Scientist: The target is the Gsl3083 protein from Gloeobacterales.

Its sequence is: MNQREFQKRLKALSDAQEGKFGYPFVSLRAIGEAFGLNTEQLTRYIEVEREAGRVVMNPIDEKTEENLPATLPALHLNDPDGTVHAYVSLALKP

The starting minibinder is: SSRREREELRRILREAERQIERGAEKVVLRFDNGTVIEIEVREITDEDDVGFARAVAIILARRRGVRVTNETVDVINAILSRILEARRRQ

Folding the sequences together gives this model.
């Protein structure tokens, strides 16, 4: 799957969801499962989308990560400042 | 600060429990600063949904100026767990 196809499928997935909490959050696990992507593949696609400014990602804090169920692991990404943060969601920019 | 925040959280928890008991389709968390977070009950079907909803509710609260403390996280988690519990009794 190329990056343009990823973008199209991600948009379709986001549009199919009713807006949770008044914001179009999409679960990273749901993306991986729907697209058949492992952690490494998913990370590469998402990093391209974030660098291009097409998605917004907000890290979760340590307490939130500690309380995640084992079946919903966070994805760890290297942020531009060189730190590693944990994520469970992204939102498409309008 | 701490006392006022605990009173806010107690009110939010009490109001959410009443909404859950009356079978509301949405459970609304209304913070004193005007921030409103709506939880769609039908979206909470298992523990994974609880974990995800908790994480994004905290993100939204912070983005909208809510001071998120450990007590804030605990109250949000309690509300989501109660939603899941209520659904499983049906």
């Amino acid at each position: 799957m190329n990056q343009r196809e990823f973008q199209k499928r991600l948009k379709a997935l986001s549009d199919a969801q009713e807006g949770k909490f008044g914001y179009p959050f999409v679960s990273l696990r749901a993306i991986g499962e729907a697209f058949g992507l492992n952690t490494e593949q998913l990370t590469r696609y998402i990093e391209v989308e974030r660098e291009a400014g097409r998605v917004v990602m907000n890290p979760i804090d340590e307490k939130t990560e500690e309380n995640l169920p084992a079946t919903l692991p966070a994805l760890h990404l290297n942020d531009p400042d060189g730190t590693v943060h944990a994520y469970v969601s992204l939102a498409l920019k309008p | 600060s701490s006392r006022r925040e605990r009173e806010e959280l107690r009110r939010i928890l009490r109001e959410a429990e009443r909404q859950i008991e009356r079978g509301a389709e949405k459970v609304v968390l209304r913070f004193d600063n005007g921030t409103v977070i709506e939880i769609e009950v039908r979206e909470i079907t298992d523990e994974d949904d609880v974990g995800f909803a908790r994480a994004v509710a905290i993100i939204l609260a912070r983005r909208r100026g809510v001071r998120v403390t450990n007590e804030t996280v605990d109250v949000i988690n309690a509300i989501l767990s109660r939603i899941l519990e209520a659904r499983r009794r049906q």

Colleague: All the structures and effects on binding we discuss are computed predictions, not laboratory measurements.

Scientist: Does Asp48Glu in the binder cost us anything in binding to the target?

Colleague: No, it is predicted to gain binding, and this variant becomes the incumbent. Asp48, in the binder's second helix, forms a salt bridge with target Arg29 and a hydrogen bond to target Thr71. Glutamate gives up the hydrogen bond, but keeps the bridge, still lies against Thr71 and also reaches target Leu72. Its extra methylene probably lets the same charge sit comfortably while covering more surface.

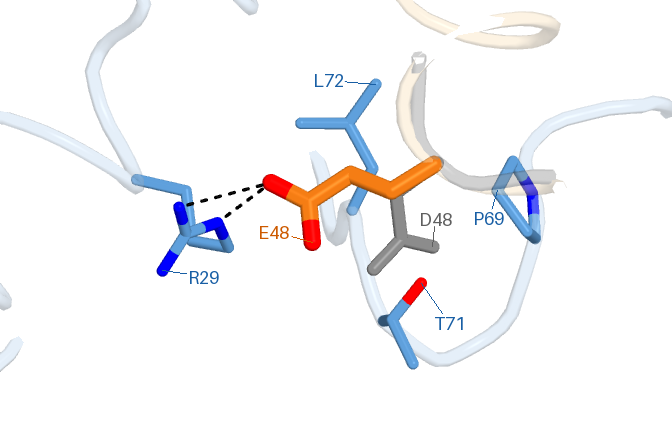
Asp48Glu, with the old side chain in gray, the new one in orange, and target Arg29, Pro69, Thr71 and Leu72 in blue. Throughout, dashed lines are the polar contacts of just the one model drawn; the text counts only contacts that most of the models share.

Scientist: What is the expected binding outcome of Ile58Val?

Colleague: Probably improved binding, so the change is carried forward. Either side chain at this second-helix position only grazes target Asp61 and Thr64, and binder Arg63 loses a hydrogen bond to target Tyr23. The contacts don't explain the gain.

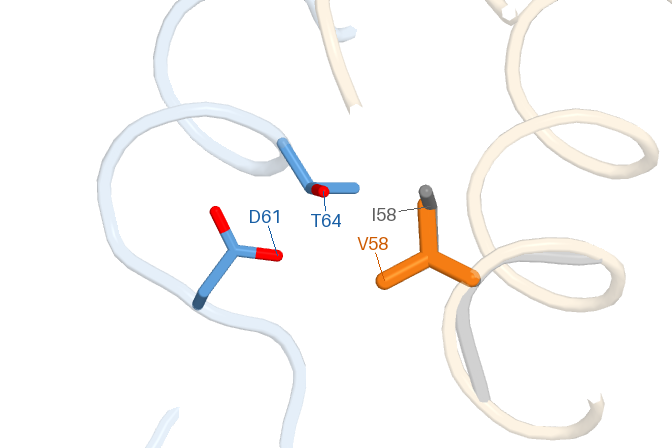
Ile58Val beside target Asp61 and Thr64.

Scientist: Should I expect Ile59Val to boost binding?

Colleague: No, expect a decline, so isoleucine stays. From the second helix it rests against target Phe25 and Asn58, whereas valine, a carbon shorter, reaches only Asn58. Losing the nonpolar contact with the aromatic residue may account for the cost.

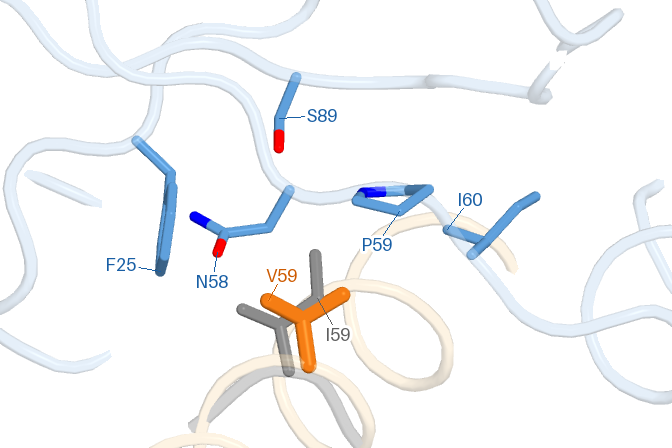
Ile59Val with target Phe25, Asn58, Pro59, Ile60 and Ser89.

Scientist: Does the variant with Glu38Val and Ile44Leu bind the target more tightly than the incumbent?

Colleague: Yes, it is predicted to bind more tightly, and both changes are kept. Binder position 38, on the second strand, stays at the fringe: glutamate skims target Phe21, and valine skims Phe21 and Tyr23. In the binder's loop, Ile44 has no consistent partner on the target, while leucine settles against Phe21. That hydrophobic contact is a plausible contributor, but neither change is tested alone.

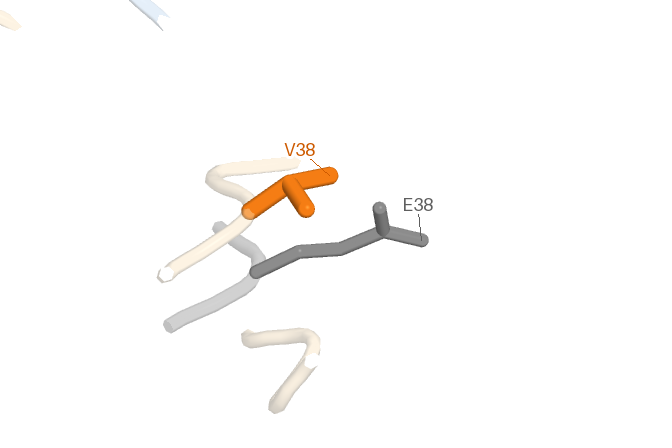
Glu38Val, with no target residue near enough to be drawn.

Scientist: Do Phe52Asp and Val56Leu together cost us anything in binding?

Colleague: Yes, a great deal of predicted binding is lost, and the incumbent stands. In the binder's second helix, Phe52 nestles among target Phe21, Phe25, Val26, Ser27, Val88 and Ser89, while binder Val56 meets target Tyr23 and Phe25. The variant cannot be placed reliably on the target. Burying a carboxylate in that largely nonpolar pocket is probably costly, though the bulkier leucine may share the blame.

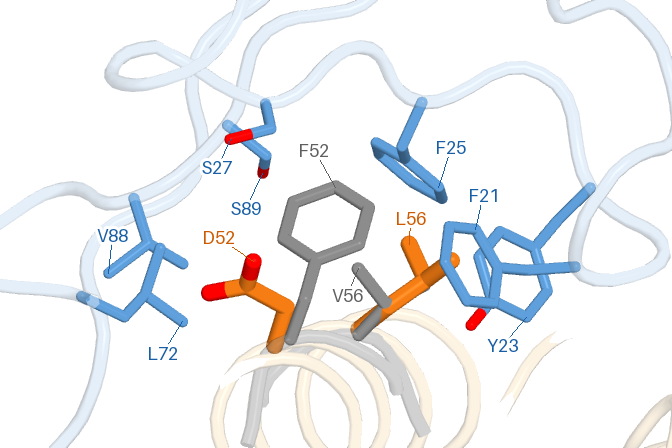
Phe52Asp and Val56Leu laid onto the earlier design's pose, near target Phe21, Tyr23, Phe25 and Val88.

Scientist: What outcome is expected for Phe52Ile?

Colleague: Probably greatly diminished binding, so phenylalanine remains. Isoleucine holds on to target Phe21, Ser27 and Val88 and picks up Leu72, but loses Phe25, Val26 and Ser89. Elsewhere, binder Glu47 gains contact with target Pro69, and binder Leu60 parts from target Tyr23. Hydrophobicity alone seems insufficient here, as a short, branched side chain cannot span the pocket the way a flat ring does.

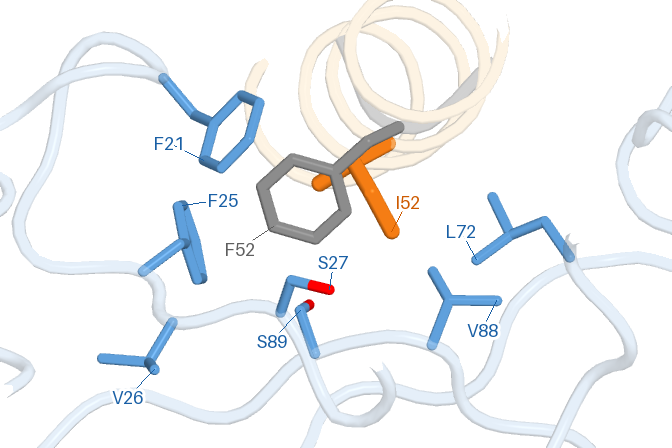
Phe52Ile among target Phe21, Phe25, Val26, Ser27, Leu72, Val88 and Ser89.

Scientist: Should I expect a boost from Leu60Ala?

Colleague: No, expect essentially no change, and the incumbent keeps leucine. This second-helix residue lies against target Tyr23 and Phe25, while alanine retains only Tyr23. Binder Arg63 also comes to rest on target Asn58, and binder Asp49 loses its salt bridge with target Lys20. Leucine's full bulk appears dispensable.

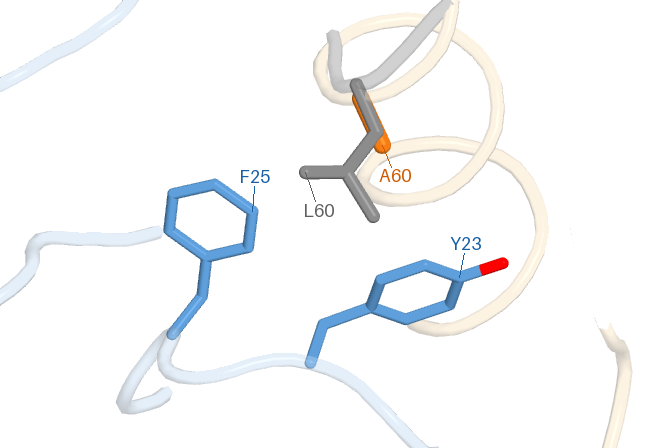
Leu60Ala beside target Tyr23 and Phe25.

Scientist: Does the Glu40Val variant bind more tightly than the incumbent?

Colleague: No, modelled binding is essentially unchanged, and the change is not adopted. Both side chains reach target Phe21 from the second strand, although binder Glu43 and Ala53 lose touch with that residue in the variant. The contact at binder position 40 apparently does not require a charge.

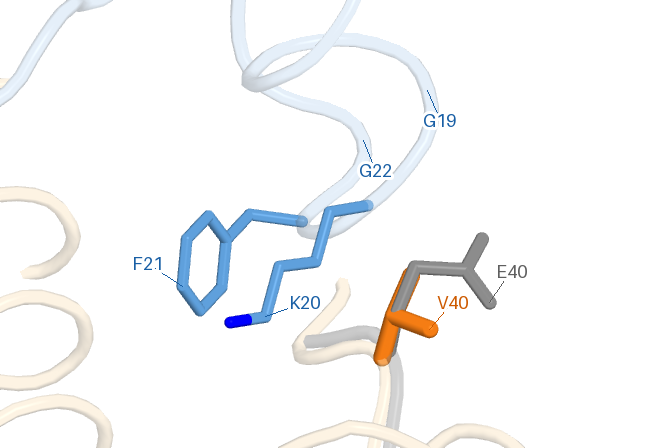
Glu40Val with target Gly19, Lys20, Phe21 and Gly22.

Scientist: Does Val58Gln cost us anything?

Colleague: Yes, predicted binding falls sharply, so valine stays. Valine only brushes target Asp61 and Thr64; glutamine brushes these and Ile60, while binder Ala53 loses contact with target Phe21. Such small differences hardly explain so large a drop. Since valine also outperforms isoleucine here, the position may favor a compact side chain.

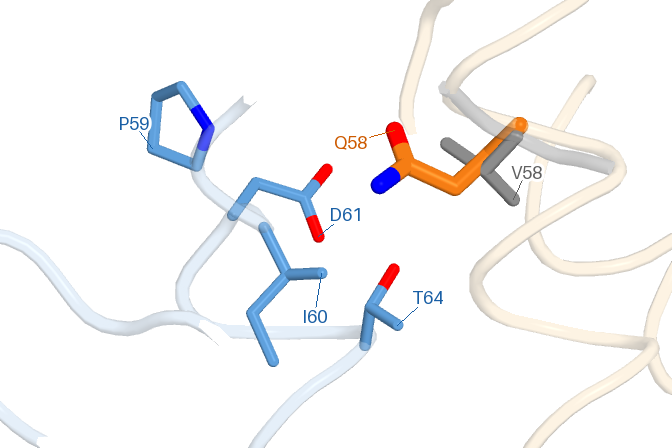
Val58Gln near target Pro59, Ile60, Asp61 and Thr64.

Scientist: What is the expected outcome of combining Glu40Val with Ile59Val?

Colleague: Probably much weaker binding, and neither is kept. Binder position 40 contacts target Phe21 before and after. In the present incumbent, Ile59 leans only on target Asn58, as does valine, so the contacts leave the loss unexplained. The earlier single changes cast more suspicion on Ile59Val, but the pair fares worse than either did alone.

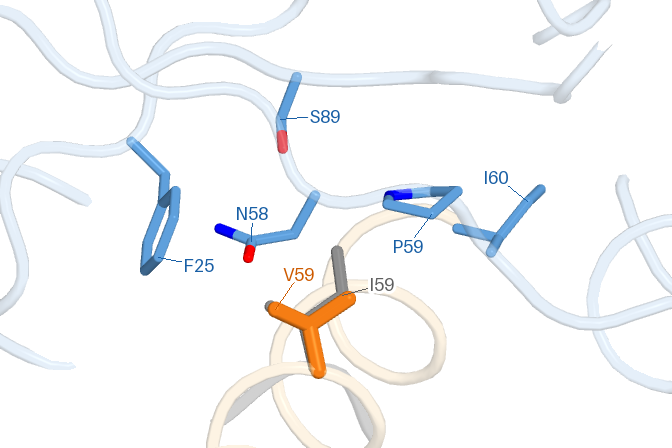
Ile59Val from the paired changes, with target Phe25, Asn58, Pro59, Ile60 and Ser89.

Scientist: Should I expect Glu43Asp to boost binding?

Colleague: No, expect about the same binding, which leaves the incumbent in place. This binder loop residue sits against target Lys20 and Phe21 in either form. The shorter aspartate adds a hydrogen bond to the backbone of Phe21, perhaps with little net benefit because both partners must give up bonds to water to form it.

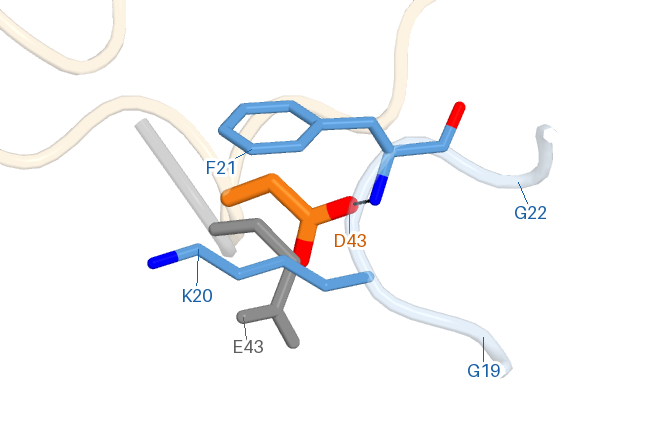
Glu43Asp beside target Gly19, Lys20, Phe21 and Gly22.

Scientist: Does the Val56His variant hold the target more tightly than the incumbent?

Colleague: No, its computed binding is far weaker, and it is set aside. Histidine keeps valine's contacts with target Tyr23 and Phe25 and adds a hydrogen bond to target Ser89. However, binder Phe52 loses target Val88, and binder Leu60 loses target Phe25. The larger, more polar ring probably disturbs its neighbors' fit by more than a hydrogen bond can repay.

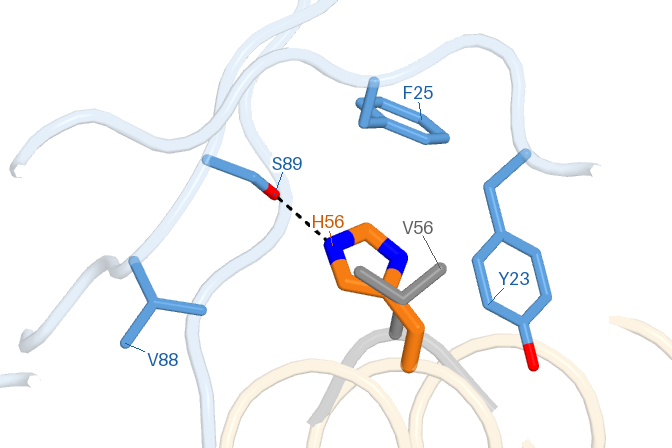
Val56His with target Tyr23, Phe25, Val88 and Ser89.

Scientist: Is there any binding cost to Arg62Met?

Colleague: Yes, binding is predicted to weaken, so arginine is retained. From the second helix it forms a salt bridge with target Asp61. Methionine is also long and flexible, but it is uncharged and makes only glancing contact with target Pro59. The missing charge pair is the likely cause.

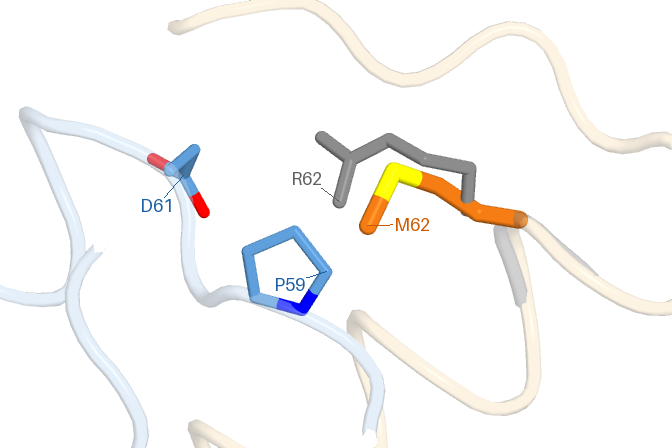
Arg62Met near target Pro59 and Asp61.

Scientist: What is the expected binding outcome of Glu48Asp?

Colleague: Probably diminished binding, so glutamate stays. Going back to aspartate preserves the salt bridge with target Arg29 and restores the hydrogen bond to Thr71, but gives up the snug fit against Thr71 and Leu72. Binder Phe52 also loses target Phe21. This agrees with the first variant: reach seems to matter more here than that hydrogen bond.

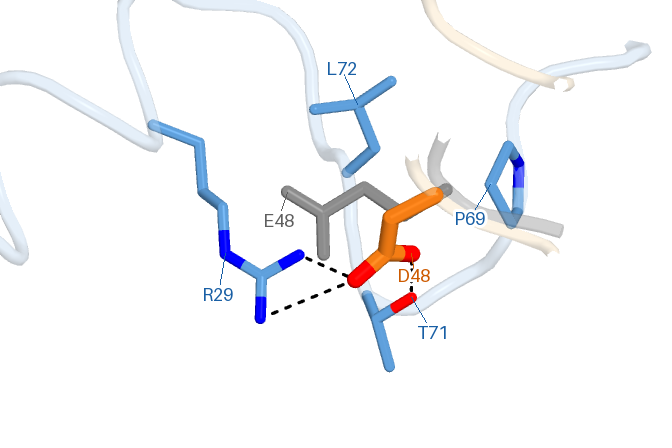
Glu48Asp with target Arg29, Pro69, Thr71 and Leu72.

Scientist: Should I expect Leu44Val together with Glu47Leu to boost binding?

Colleague: No, expect a steep decline, and both changes are dropped. In the incumbent, Leu44 rests on target Phe21, while binder Glu47, in the second helix, only just reaches target Pro69. No trustworthy bound arrangement emerges for the variant, so its contacts are unknown. Valine may be too short for Phe21, or leucine may suit the glutamate's site poorly; the effects cannot be separated.

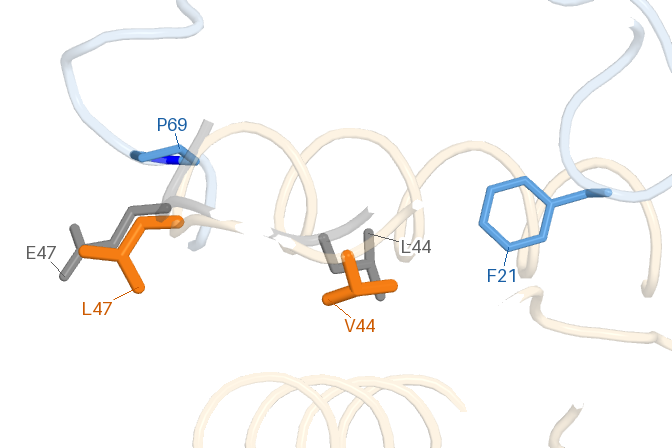
Leu44Val and Glu47Leu with target Phe21 and Pro69.

Scientist: Does the Asp49Arg variant bind more tightly than the incumbent?

Colleague: No, binding is predicted to be far weaker, so aspartate remains. From the second helix it makes a salt bridge with target Lys20 and lies against target Phe21. With arginine, the binder's placement becomes uncertain. A longer, positive side chain would presumably turn attraction to that lysine into repulsion.

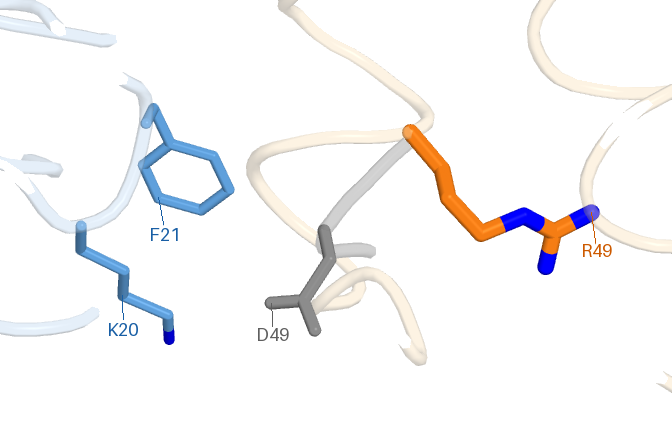
Asp49Arg laid onto the earlier design's pose, beside target Lys20 and Phe21.

Scientist: Does Ile59Phe cost us anything in binding?

Colleague: Yes, the predicted loss is large, and the incumbent stands. Isoleucine fits against target Asn58, whereas the phenylalanine variant has no dependable position on the target. The ring may be too bulky for the space. With the smaller valine also losing ground, this site seems to have a narrow size preference.

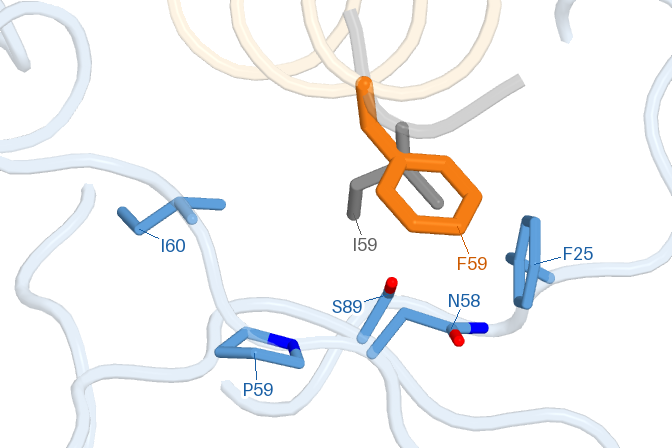
Ile59Phe among target Phe25, Asn58, Pro59, Ile60 and Ser89.

Scientist: What outcome is expected for Asp49Leu?

Colleague: Probably severely diminished binding, so it is not kept. Leucine might seem a good neighbor for target Phe21, but it cannot replace aspartate's salt bridge with target Lys20, and the modelled complex is too uncertain to read. Since a neutral replacement suffers as well as a positive one, repulsion is unlikely to be the whole story. The small acidic side chain itself appears valuable.

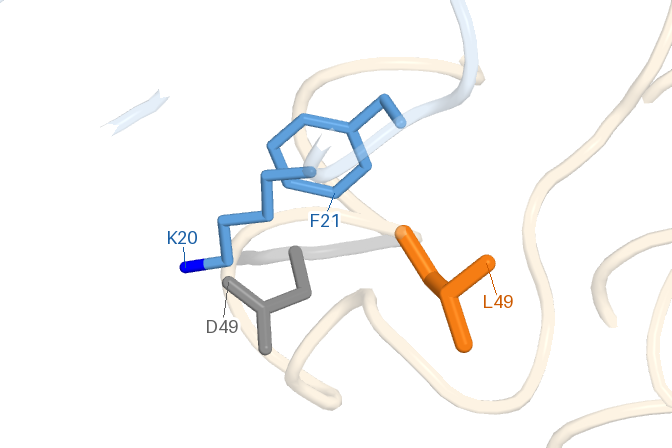
Asp49Leu laid onto the earlier design's pose, with target Lys20 and Phe21.

Scientist: Should I expect a boost from Leu44Ile plus Ala53Met?

Colleague: No, expect little difference, and the incumbent is unchanged. Isoleucine in the binder's loop gives up leucine's contact with target Phe21. In the second helix, Ala53 also touches Phe21, whereas methionine reaches target Tyr23 instead. Binder Arg54 gains a hydrogen bond to the backbone of target Thr64. Gains may offset losses, or each change may simply matter little.

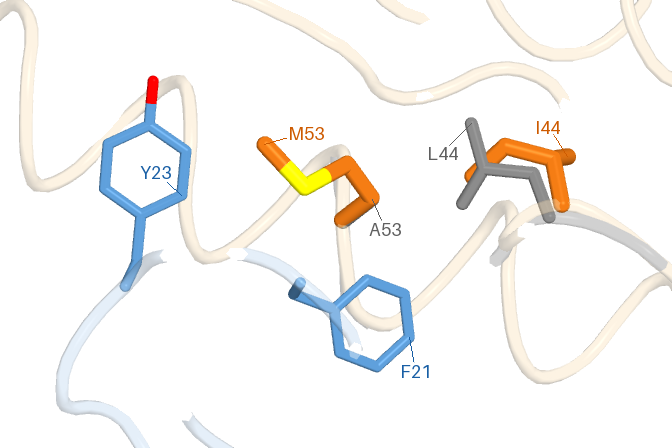
Leu44Ile and Ala53Met with target Phe21 and Tyr23.

Scientist: Which design is best overall?

Colleague: The one carrying Glu38Val, Ile44Leu, Asp48Glu and Ile58Val. It is predicted to bind far better than the starting design, and its interface is modelled with confidence.

Its sequence is: SSRREREELRRILREAERQIERGAEKVVLRFDNGTVIVIEVRELTDEEDVGFARAVAVILARRRGVRVTNETVDVINAILSRILEARRRQ

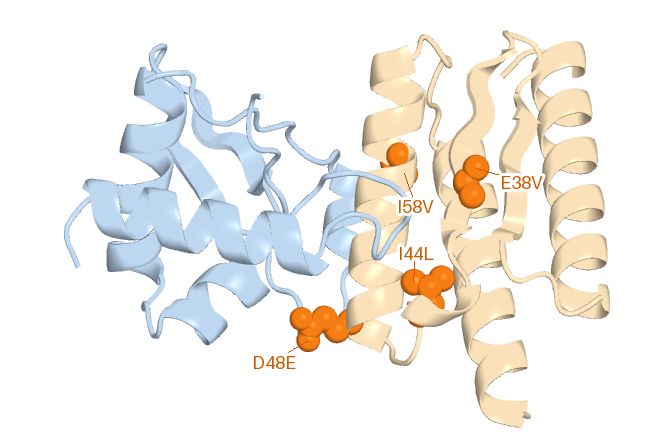
The whole final complex, with the target in pale blue, the binder in pale orange and the side chains that differ from the start as orange spheres.

Scientist: So what does this target want from a binder?

Colleague: The predictions favor a helix with closely fitted nonpolar side chains along the target's aromatic patch of Phe21, Tyr23 and Phe25. On the binder, that means phenylalanine at 52, reaching across to target Val88, with a compact valine at 56 and isoleucine at 59 against target Asn58. Valine is preferred at binder position 58, although it has little contact with the target. Binder Leu44, which meets target Phe21, is favored in combination with Val38.

Around that core, they favor complementary charges: binder Glu48 with target Arg29, binder Asp49 with target Lys20, and binder Arg62 with target Asp61. In the binder's third helix, Asn70 and Val73 lie against target Lys63 and Asp74 forms a salt bridge with it, though no variant tests their importance. Binder positions 40, 43 and 60 tolerate the single changes tried.

The predictions argue against replacing the binder's ring at 52, putting histidine at 56 or glutamine at 58, shrinking or enlarging 59, shortening 48, removing the native charge at 49 or 62, or pairing Leu44Val with Glu47Leu. An added hydrogen bond is not enough to improve predicted binding in any of these variants, so close fit and charge pairing come first.